Researcher: The target is a DUF7344 domain-containing protein from Haloarculaceae.

Target sequence: MTGQETRTQPSLDAALTALADRKRRRVLVSLFGSGPESPSPPLHLHELHRVETEPQSFEIDMCHVHLPKLADEGYIQWDRDTGEIARGPRFDELRPLLDCLVENADELSGDVF

Starting minibinder sequence: SPETDERVLLVLLRALSSLMKIMGRSKRARELAFEVVKSIAEDQFDANGVSEKARKEINKELDKEFEFYNKEYEAQ

Modelled complex:
């Protein structure tokens, strides 16, 4: 919409909001880590909770809050039946932010995202 | 350790700087980006065993840097 030029930040606001939670960052960075120019392999939900102290609580939060939020924005596609998580149609809007975060992550403790 | 604390601070300042370059003149985007940096900072503090005293000092430096960017963009 041409009127949205005066509101140039709504997709950036949504992208930054999506990245403001550790669990959502882990999903998005994991999907991004296959490289920006290659299709990402599917990520499975069980791969994310394997390292958690409270895996049932983590899975509940992911399934009820975080994955629906990311899917509603179009950043991911999430198949509830298979547990597969893949890049969504708006995932590319995150690339400048994810590039920024991943480039700096080489100097961070690598498992913190 | 003081060496670890400084590394954490420097990486967070780089992340902040890098995000601010993308945000440009949008005050709302800068505020949201700072929230992302603060969230990452908490994760880094936990992962590296950063003391509560050092967390306060690092957060103070992050606040100073964020205010620098706000003043720089508002002066235009």
């Amino acid at each position: 919409m041409t009127g949205q030029e005066t509101r140039t930040q709504p997709s950036l606001d949504a992208a930054l909001t999506a990245l403001a939670d550790r669990k959502r960052r882990r999903v998005l960075v994991s999907l991004f880590g296959s490289g920006p120019e290659s299709p990402s392999p599917p990520l499975h939900l069980h791969e994310l909770h394997r390292v958690e102290t409270e895996p049932q609580s983590f899975e509940i939060d992911m399934c009820h809050v975080h994955l629906p939020k990311l899917a509603d924005e179009g950043y991911i596609q999430w198949d509830r039946d298979t547990g597969e998580i893949a890049r969504g149609p708006r995932f590319d809007e995150l690339r400048p932010l994810l590039d920024c975060l991943v480039e700096n992550a080489d100097e961070l403790s690598g498992d913190v995202f | 350790s003081p060496e670890t604390d400084e590394r954490v601070l420097l990486v967070l300042l780089r992340a902040l700087s890098s995000l601010m370059k993308i945000m440009g003149r949008s005050k709302r985007a800068r505020e949201l980006a700072f929230e992302v940096v603060k969230s990452i900072a908490e994760d880094q503090f936990d992962a590296n065993g950063v003391s509560e005293k050092a967390r306060k000092e690092i957060n103070k430096e992050l606040d100073k840097e964020f205010e620098f960017y706000n003043k720089e963009y508002e002066a235009q």

Modeller: The structures here are computed rather than measured, so every effect on binding is a prediction.

Researcher: What happens on changing the binder's leucine 19 to methionine? In helix 1, it rests against the target's Cys100 and Leu101.

Modeller: Predicted affinity decreases, so the starting design remains the running best. Methionine keeps target Cys100 but trades Leu101 for Leu97. Its flexible, unbranched chain probably fills this hydrophobic patch less snugly.

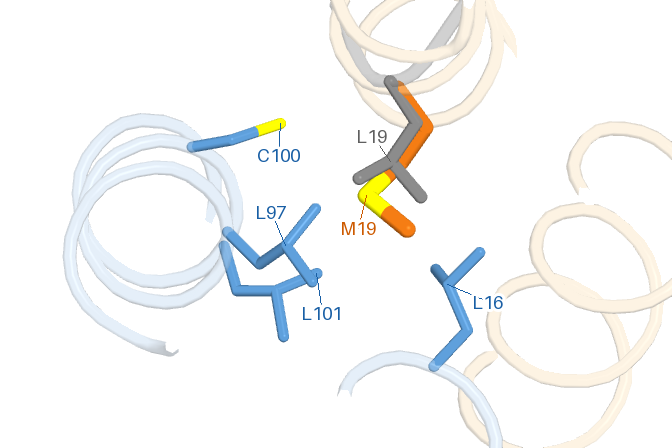
Leucine 19 to methionine near target Leu16, Leu97, Cys100 and Leu101, with the old side chain gray, the new one orange and target residues blue. Here and below, any dashes link polar atoms that lie close in one sampled model; the text goes by what most predictions agree on, which may be fewer bonds.

Researcher: Take alanine 15 to arginine, leucine 19 to valine, alanine 33 to methionine and isoleucine 40 to threonine. Both alanines only graze the target, while Ile40, in helix 2, meets its Arg25, Leu101 and Phe113.

Modeller: Together they are predicted to impair binding severely, and no reliable bound arrangement emerges. Two hydrophobic contact residues shrink while two alanines become bulky, so the cause cannot be singled out.

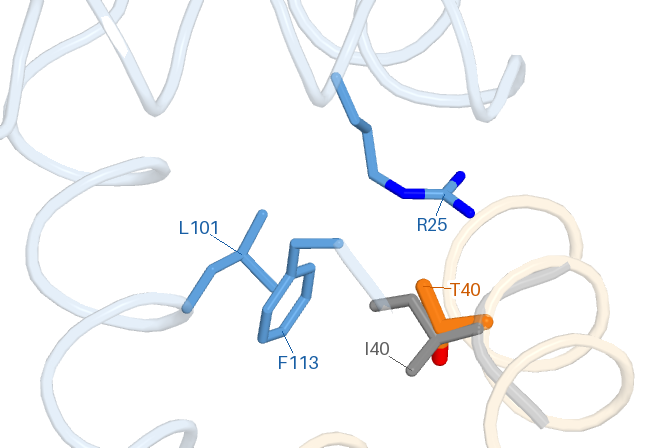
Isoleucine 40 to threonine, overlaid on the earlier pose, with target Arg25, Leu101 and Phe113.

Researcher: And leucine 19 to glutamine alone, against target Cys100 and Leu101?

Modeller: Predicted affinity decreases sharply, leaving the binder's placement uncertain. A polar amide in that greasy patch would probably shed water without finding replacement hydrogen bonds.

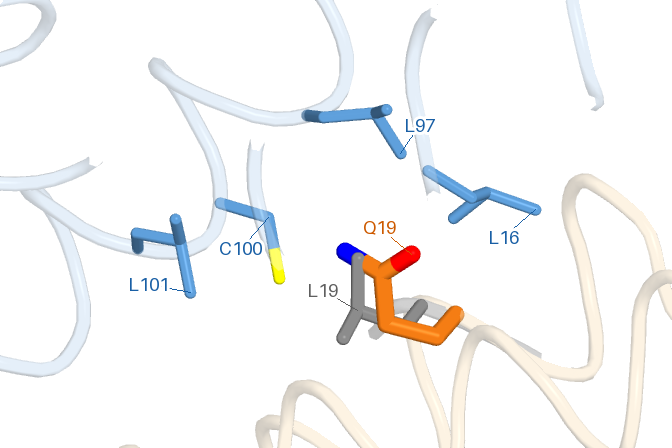
Leucine 19 to glutamine, with target Leu16, Leu97, Cys100 and Leu101.

Researcher: Consider serine 26 to threonine in the loop, with alanine 29 to glycine, leucine 32 to methionine and aspartate 43 to threonine in helix 2. The first two make only glancing contacts. Leu32 lies on target Asp13 and Leu16, and Asp43 touches target Arg22 and forms a salt bridge with Arg25.

Modeller: This candidate is predicted to impair binding greatly, with no dependable pose. Losing the salt bridge or loosening the helix with glycine could contribute, but neither is isolated.

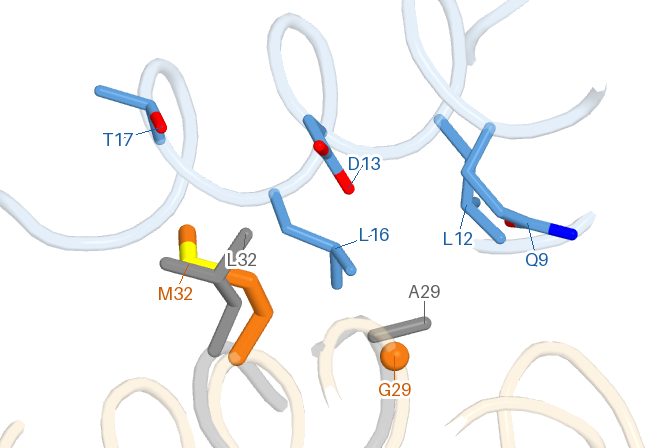
Leucine 32 to methionine and alanine 29 to glycine, overlaid on the earlier pose, with target Gln9, Leu12, Asp13, Leu16 and Thr17.

Researcher: What about isoleucine 40 to threonine by itself, beside target Arg25, Leu101 and Phe113?

Modeller: There is a large decrease in predicted affinity, and the complex is poorly defined. Threonine likely brings a hydroxyl into nonpolar surroundings on a side chain too short to reach a partner.

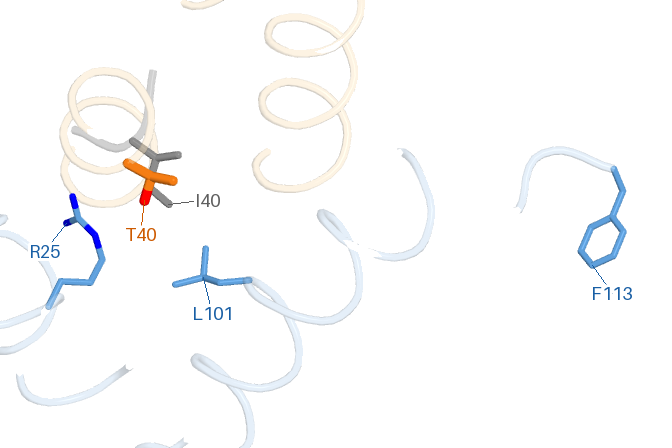
Isoleucine 40 to threonine, with target Arg25, Leu101 and Phe113.

Researcher: How does leucine 19 to isoleucine fare on target Cys100 and Leu101?

Modeller: It is predicted to impair binding badly, and the binder finds no convincing position. Isoleucine is just as hydrophobic but branches closer to the backbone, which suggests that shape matters here as well as oiliness.

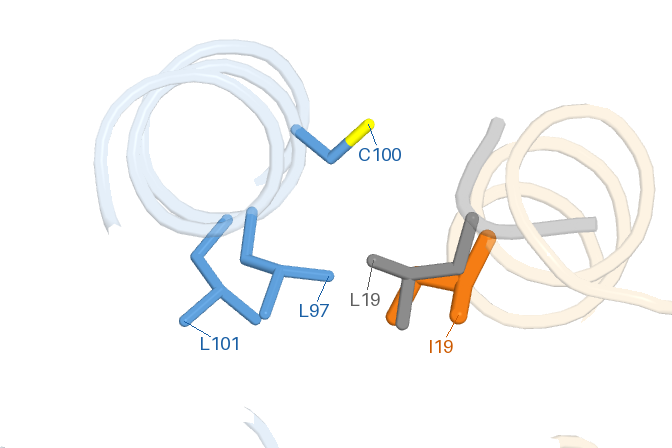
Leucine 19 to isoleucine, with target Leu97, Cys100 and Leu101.

Researcher: Suppose we combine valine 11 to isoleucine, leucine 32 to valine, isoleucine 40 to methionine and alanine 47 to asparagine. Val11 touches target Leu108, binder residues 32 and 40 have their original contacts, and Ala47 has no consistent partner.

Modeller: Predicted affinity decreases steeply, with no trustworthy complex to inspect. Reshaping three hydrophobic contacts at once may spoil the fit, though their shares are unknown.

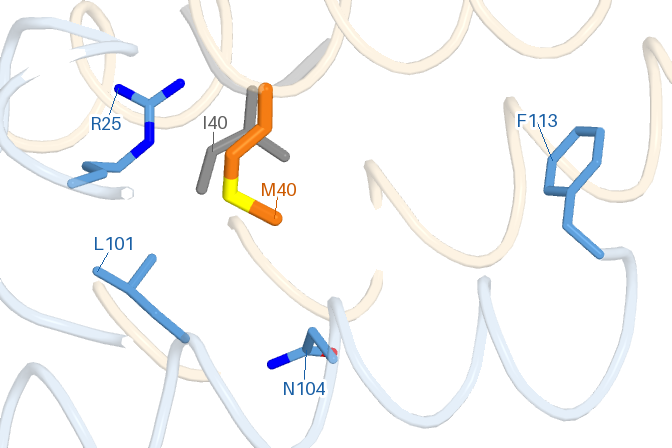
Isoleucine 40 to methionine, with target Arg25, Leu101, Asn104 and Phe113.

Researcher: What of aspartate 43 to tyrosine, where the binder meets target Arg22 and pairs with Arg25?

Modeller: The mutation is predicted to impair binding heavily, and the pose becomes uncertain. A large ring may not fit where a compact polar group sat, and it offers no salt bridge in return.

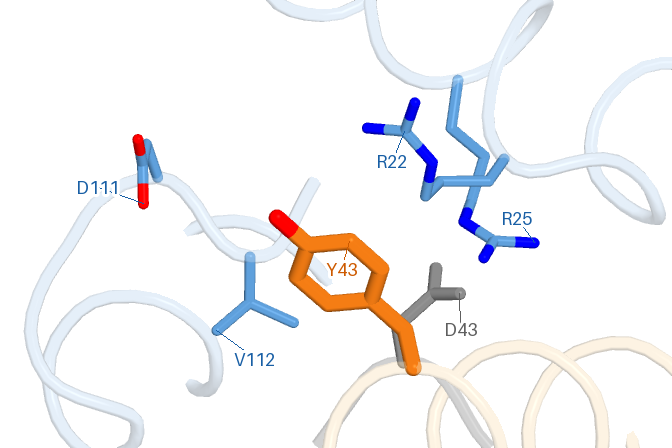
Aspartate 43 to tyrosine, with target Arg22, Arg25, Asp111 and Val112.

Researcher: And isoleucine 40 to valine, facing target Arg25, Leu101 and Phe113?

Modeller: Predicted affinity increases, making this the running best. Valine keeps target Arg25 and Phe113 but loses Leu101, so the contacts don't explain the gain. Its contrast with similarly shaped threonine suggests that a short side chain here should be nonpolar.

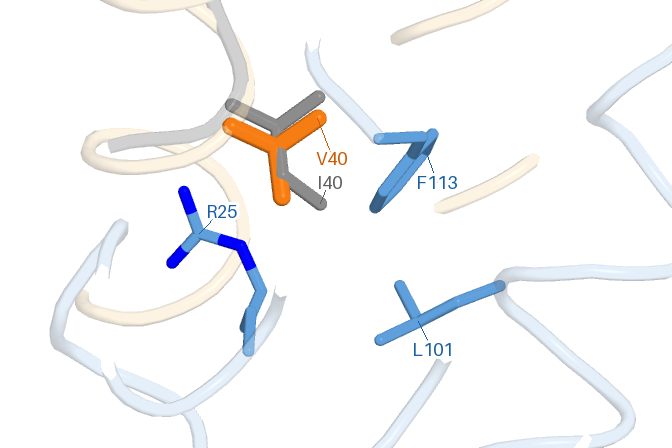
Isoleucine 40 to valine, with target Arg25, Leu101 and Phe113.

Researcher: On that background, take arginine 14 to histidine, methionine 23 to tyrosine, alanine 29 to valine and asparagine 48 to arginine. Arg14 forms a salt bridge with target Glu107, Met23 covers target Leu12 and Leu16, and the other two skim the surface.

Modeller: The set is predicted to impair binding and is dropped. His14 loses the bridge, and Tyr23 exchanges target Leu16 for Leu97. Val29 reaches target Leu12 and Arg48 reaches Leu108, while binder Ser18 leaves target Cys100. Crowding around target Leu12 is one possible cause.

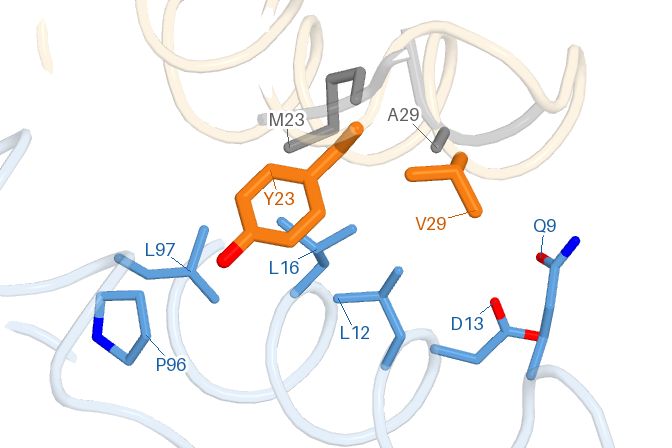
Methionine 23 to tyrosine and alanine 29 to valine, with target Gln9, Leu12, Asp13, Leu16, Pro96 and Leu97.

Researcher: How about valine 8 to isoleucine, serine 17 to alanine, aspartate 43 to asparagine and glutamine 44 to methionine? The first two have no lasting target contact. Asp43 now forms salt bridges with target Arg22 and Arg25, and Gln44 touches target Leu108.

Modeller: This candidate is predicted to improve binding and becomes the running best. Asn43 gives up the bridges but stays against target Arg22 and hydrogen bonds to the backbone of Val112 and Phe113. Met44 lies on target Leu108 and Val112, while Ile8 and Ala17 remain clear. Binder Ser18 gains a hydrogen bond to target Asn104, and binder Arg14 loses its bridge. A firmer hold on the target's tail plausibly helps, since an amide can donate hydrogen bonds that aspartate cannot, but no mutation is isolated.

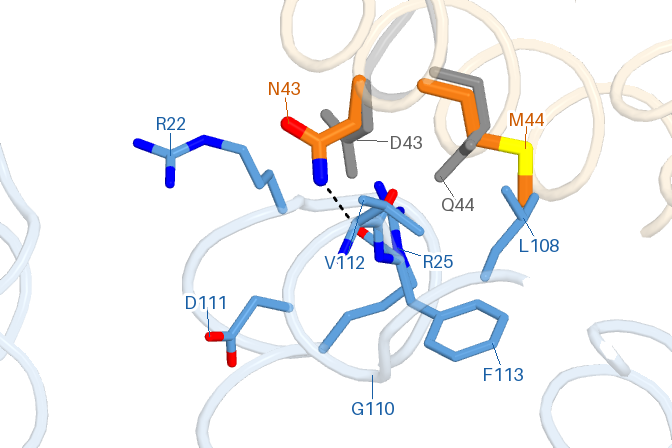
Aspartate 43 to asparagine and glutamine 44 to methionine, with target Arg22, Arg25, Leu108, Gly110, Asp111, Val112 and Phe113.

Researcher: Now take alanine 15 to isoleucine, methionine 23 to alanine and valine 40 to leucine. Ala15 brushes target Cys100, Leu101 and Asn104, Met23 sits on Leu12 and Leu16, and Val40 now contacts only Arg25.

Modeller: Predicted affinity increases, and all three enter the running best. Ile15 settles against target Leu101 and Asn104, and Leu40 adds Phe113. Ala23 scarcely reaches target Leu12, which binder Ile22 now covers. Binder Arg14 regains its bridge to target Glu107, while binder Ser18 loses its contacts. Better filling of hydrophobic space may explain the joint gain.

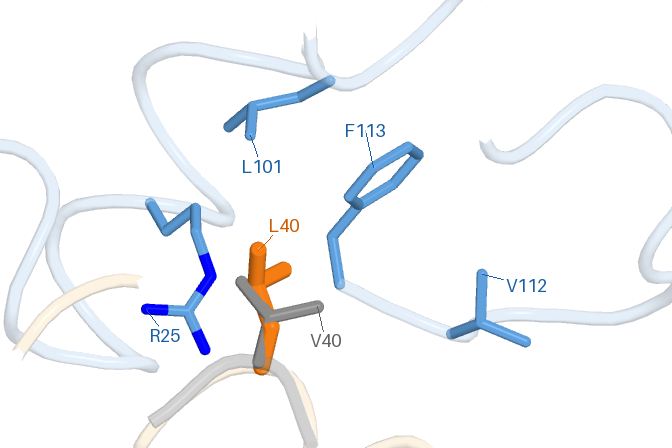
Valine 40 to leucine, with target Arg25, Leu101, Val112 and Phe113.

Researcher: What about arginine 7 to histidine, arginine 28 to histidine and leucine 40 to glutamine? Arg7 lies on target Glu107 and Leu108, Arg28 grazes Asp13, and Leu40 meets Arg25 and Phe113.

Modeller: Predicted affinity is essentially unchanged, so the running best stands. The histidines keep the same partners. Gln40 retains leucine's contacts and adds hydrogen bonds to target Arg25 and the Val112 backbone, though binder Val11 and Asn43 lose some packing. Unlike threonine, glutamine seems long enough to satisfy its polar group.

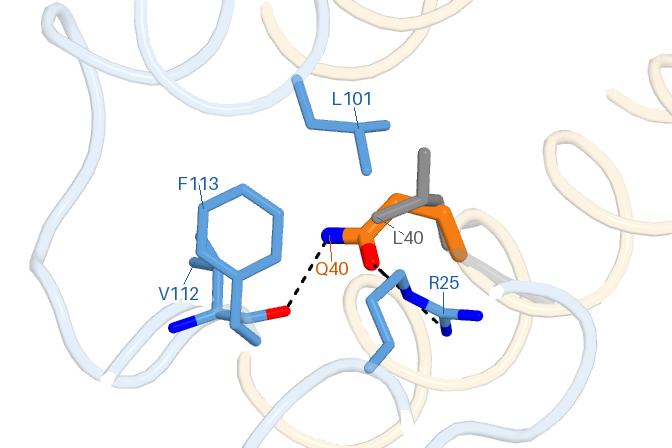
Leucine 40 to glutamine, with target Arg25, Leu101, Val112 and Phe113.

Researcher: Consider valine 11 to alanine, alanine 23 to glycine, leucine 32 to arginine and valine 36 to isoleucine. Val11 contacts target Ala105, Glu107 and Leu108, and Ala23 is near Leu12. Leu32 rests on target Asp13 and Leu16, and Val36 on Leu16, Leu19 and Ala20.

Modeller: Predicted affinity decreases greatly, and none is kept. Arg32 forms a salt bridge with target Asp13 and a hydrogen bond to Thr17, and Ile36 keeps valine's partners. However, Ala11 and Gly23 hardly touch the target, and binder Arg14 loses its polar bonds. Lost packing and a more flexible helix 1 may outweigh the additions.

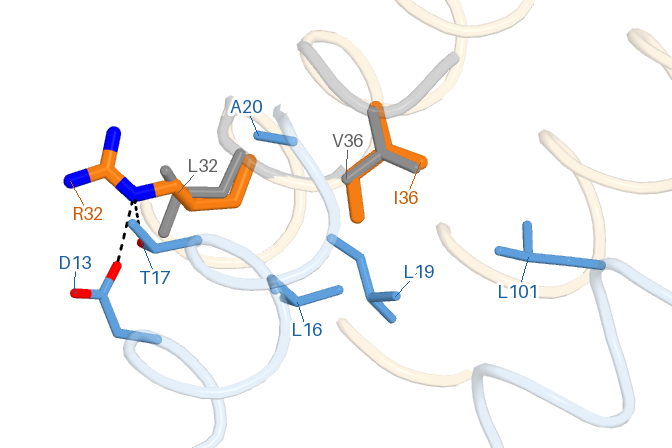
Valine 36 to isoleucine and leucine 32 to arginine, with target Asp13, Leu16, Thr17, Leu19, Ala20 and Leu101.

Researcher: And arginine 14 to leucine alone? The arginine hydrogen bonds to target Asn104 and pairs with Glu107.

Modeller: Predicted affinity holds about steady, and the running best keeps arginine. Leu14 leans on target Asn104 without either polar bond. The salt bridge may be worth little because water competes for it, or the new packing may compensate.

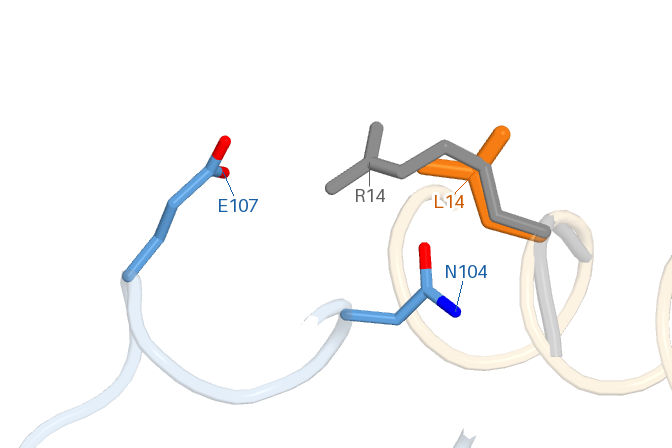
Arginine 14 to leucine, with target Asn104 and Glu107.

Researcher: Take leucine 32 to tryptophan, serine 39 to methionine and leucine 40 to alanine. Leu32 touches target Asp13 and Leu16, Ser39 hydrogen bonds to Arg25 and the Ala20 backbone, and Leu40 meets Arg25 and Phe113.

Modeller: These are predicted to impair binding severely, leaving no credible pose. Extra bulk, a missing hydroxyl and a cavity at position 40 are all possible causes.

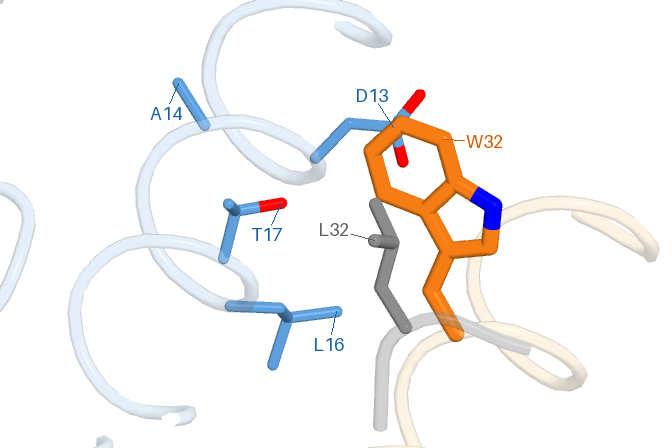
Leucine 32 to tryptophan, with target Asp13, Ala14, Leu16 and Thr17.

Researcher: What of leucine 32 to arginine, valine 36 to phenylalanine and serine 39 to glutamate? The original residues line the target helix from Asp13 to Ala20, with Ser39 also bonded to Arg25.

Modeller: A large decrease in predicted affinity rules this candidate out. Arg32 bonds to target Asp13 and Thr17 but leaves Leu16, and Glu39 loses serine's hydrogen bonds. Phe36 reaches target Leu101 as binder Ile15 loses it, so the ring may be displacing helix 1, although the effects cannot be separated.

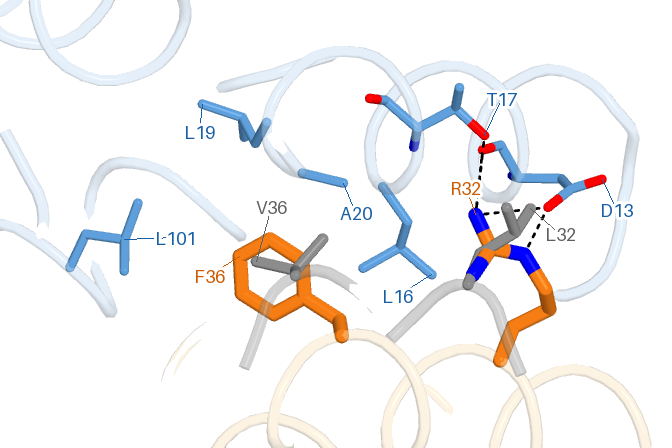
Valine 36 to phenylalanine and leucine 32 to arginine, with target Asp13, Leu16, Thr17, Leu19, Ala20 and Leu101.

Researcher: Which design comes out best overall?

Modeller: The one carrying Ile8, Ile15, Ala17, Ala23, Leu40, Asn43 and Met44. Its predicted affinity increases greatly over the start, and its interface is modelled with confidence.

Final sequence: SPETDERILLVLLRILASLMKIAGRSKRARELAFEVVKSLAENMFDANGVSEKARKEINKELDKEFEFYNKEYEAQ

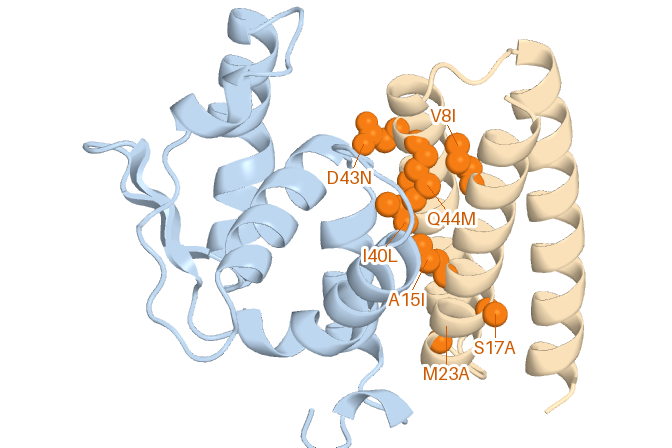
The final complex, with the target pale blue, the binder pale orange and side chains that differ from the start as orange spheres.

Researcher: What does this target want from a binder?

Modeller: The predictions favor two helices with closely fitted hydrophobic side chains. On binder helix 1, Val11, Ile15, Leu19 and Ile22 cover the target's Leu12 and its surface from Leu97 to Leu108. Position 19 prefers leucine to methionine, isoleucine or glutamine, whereas position 14 can do without its salt bridge.

On helix 2, they favor Leu32 and Val36 against target Leu16, and small, polar Ser39 bonding to target Ala20 and Arg25, though these were changed only in groups. Position 40 suits valine or leucine, and tolerates glutamine with hydrogen bond partners. Compact, polar Asn43 and nonpolar Met44 hold the target's tail.

The predictions argue against threonine at 40, tyrosine at 43 and, less certainly, bulky replacements at 32, 36 and 39 or giving up close packing to gain a salt bridge.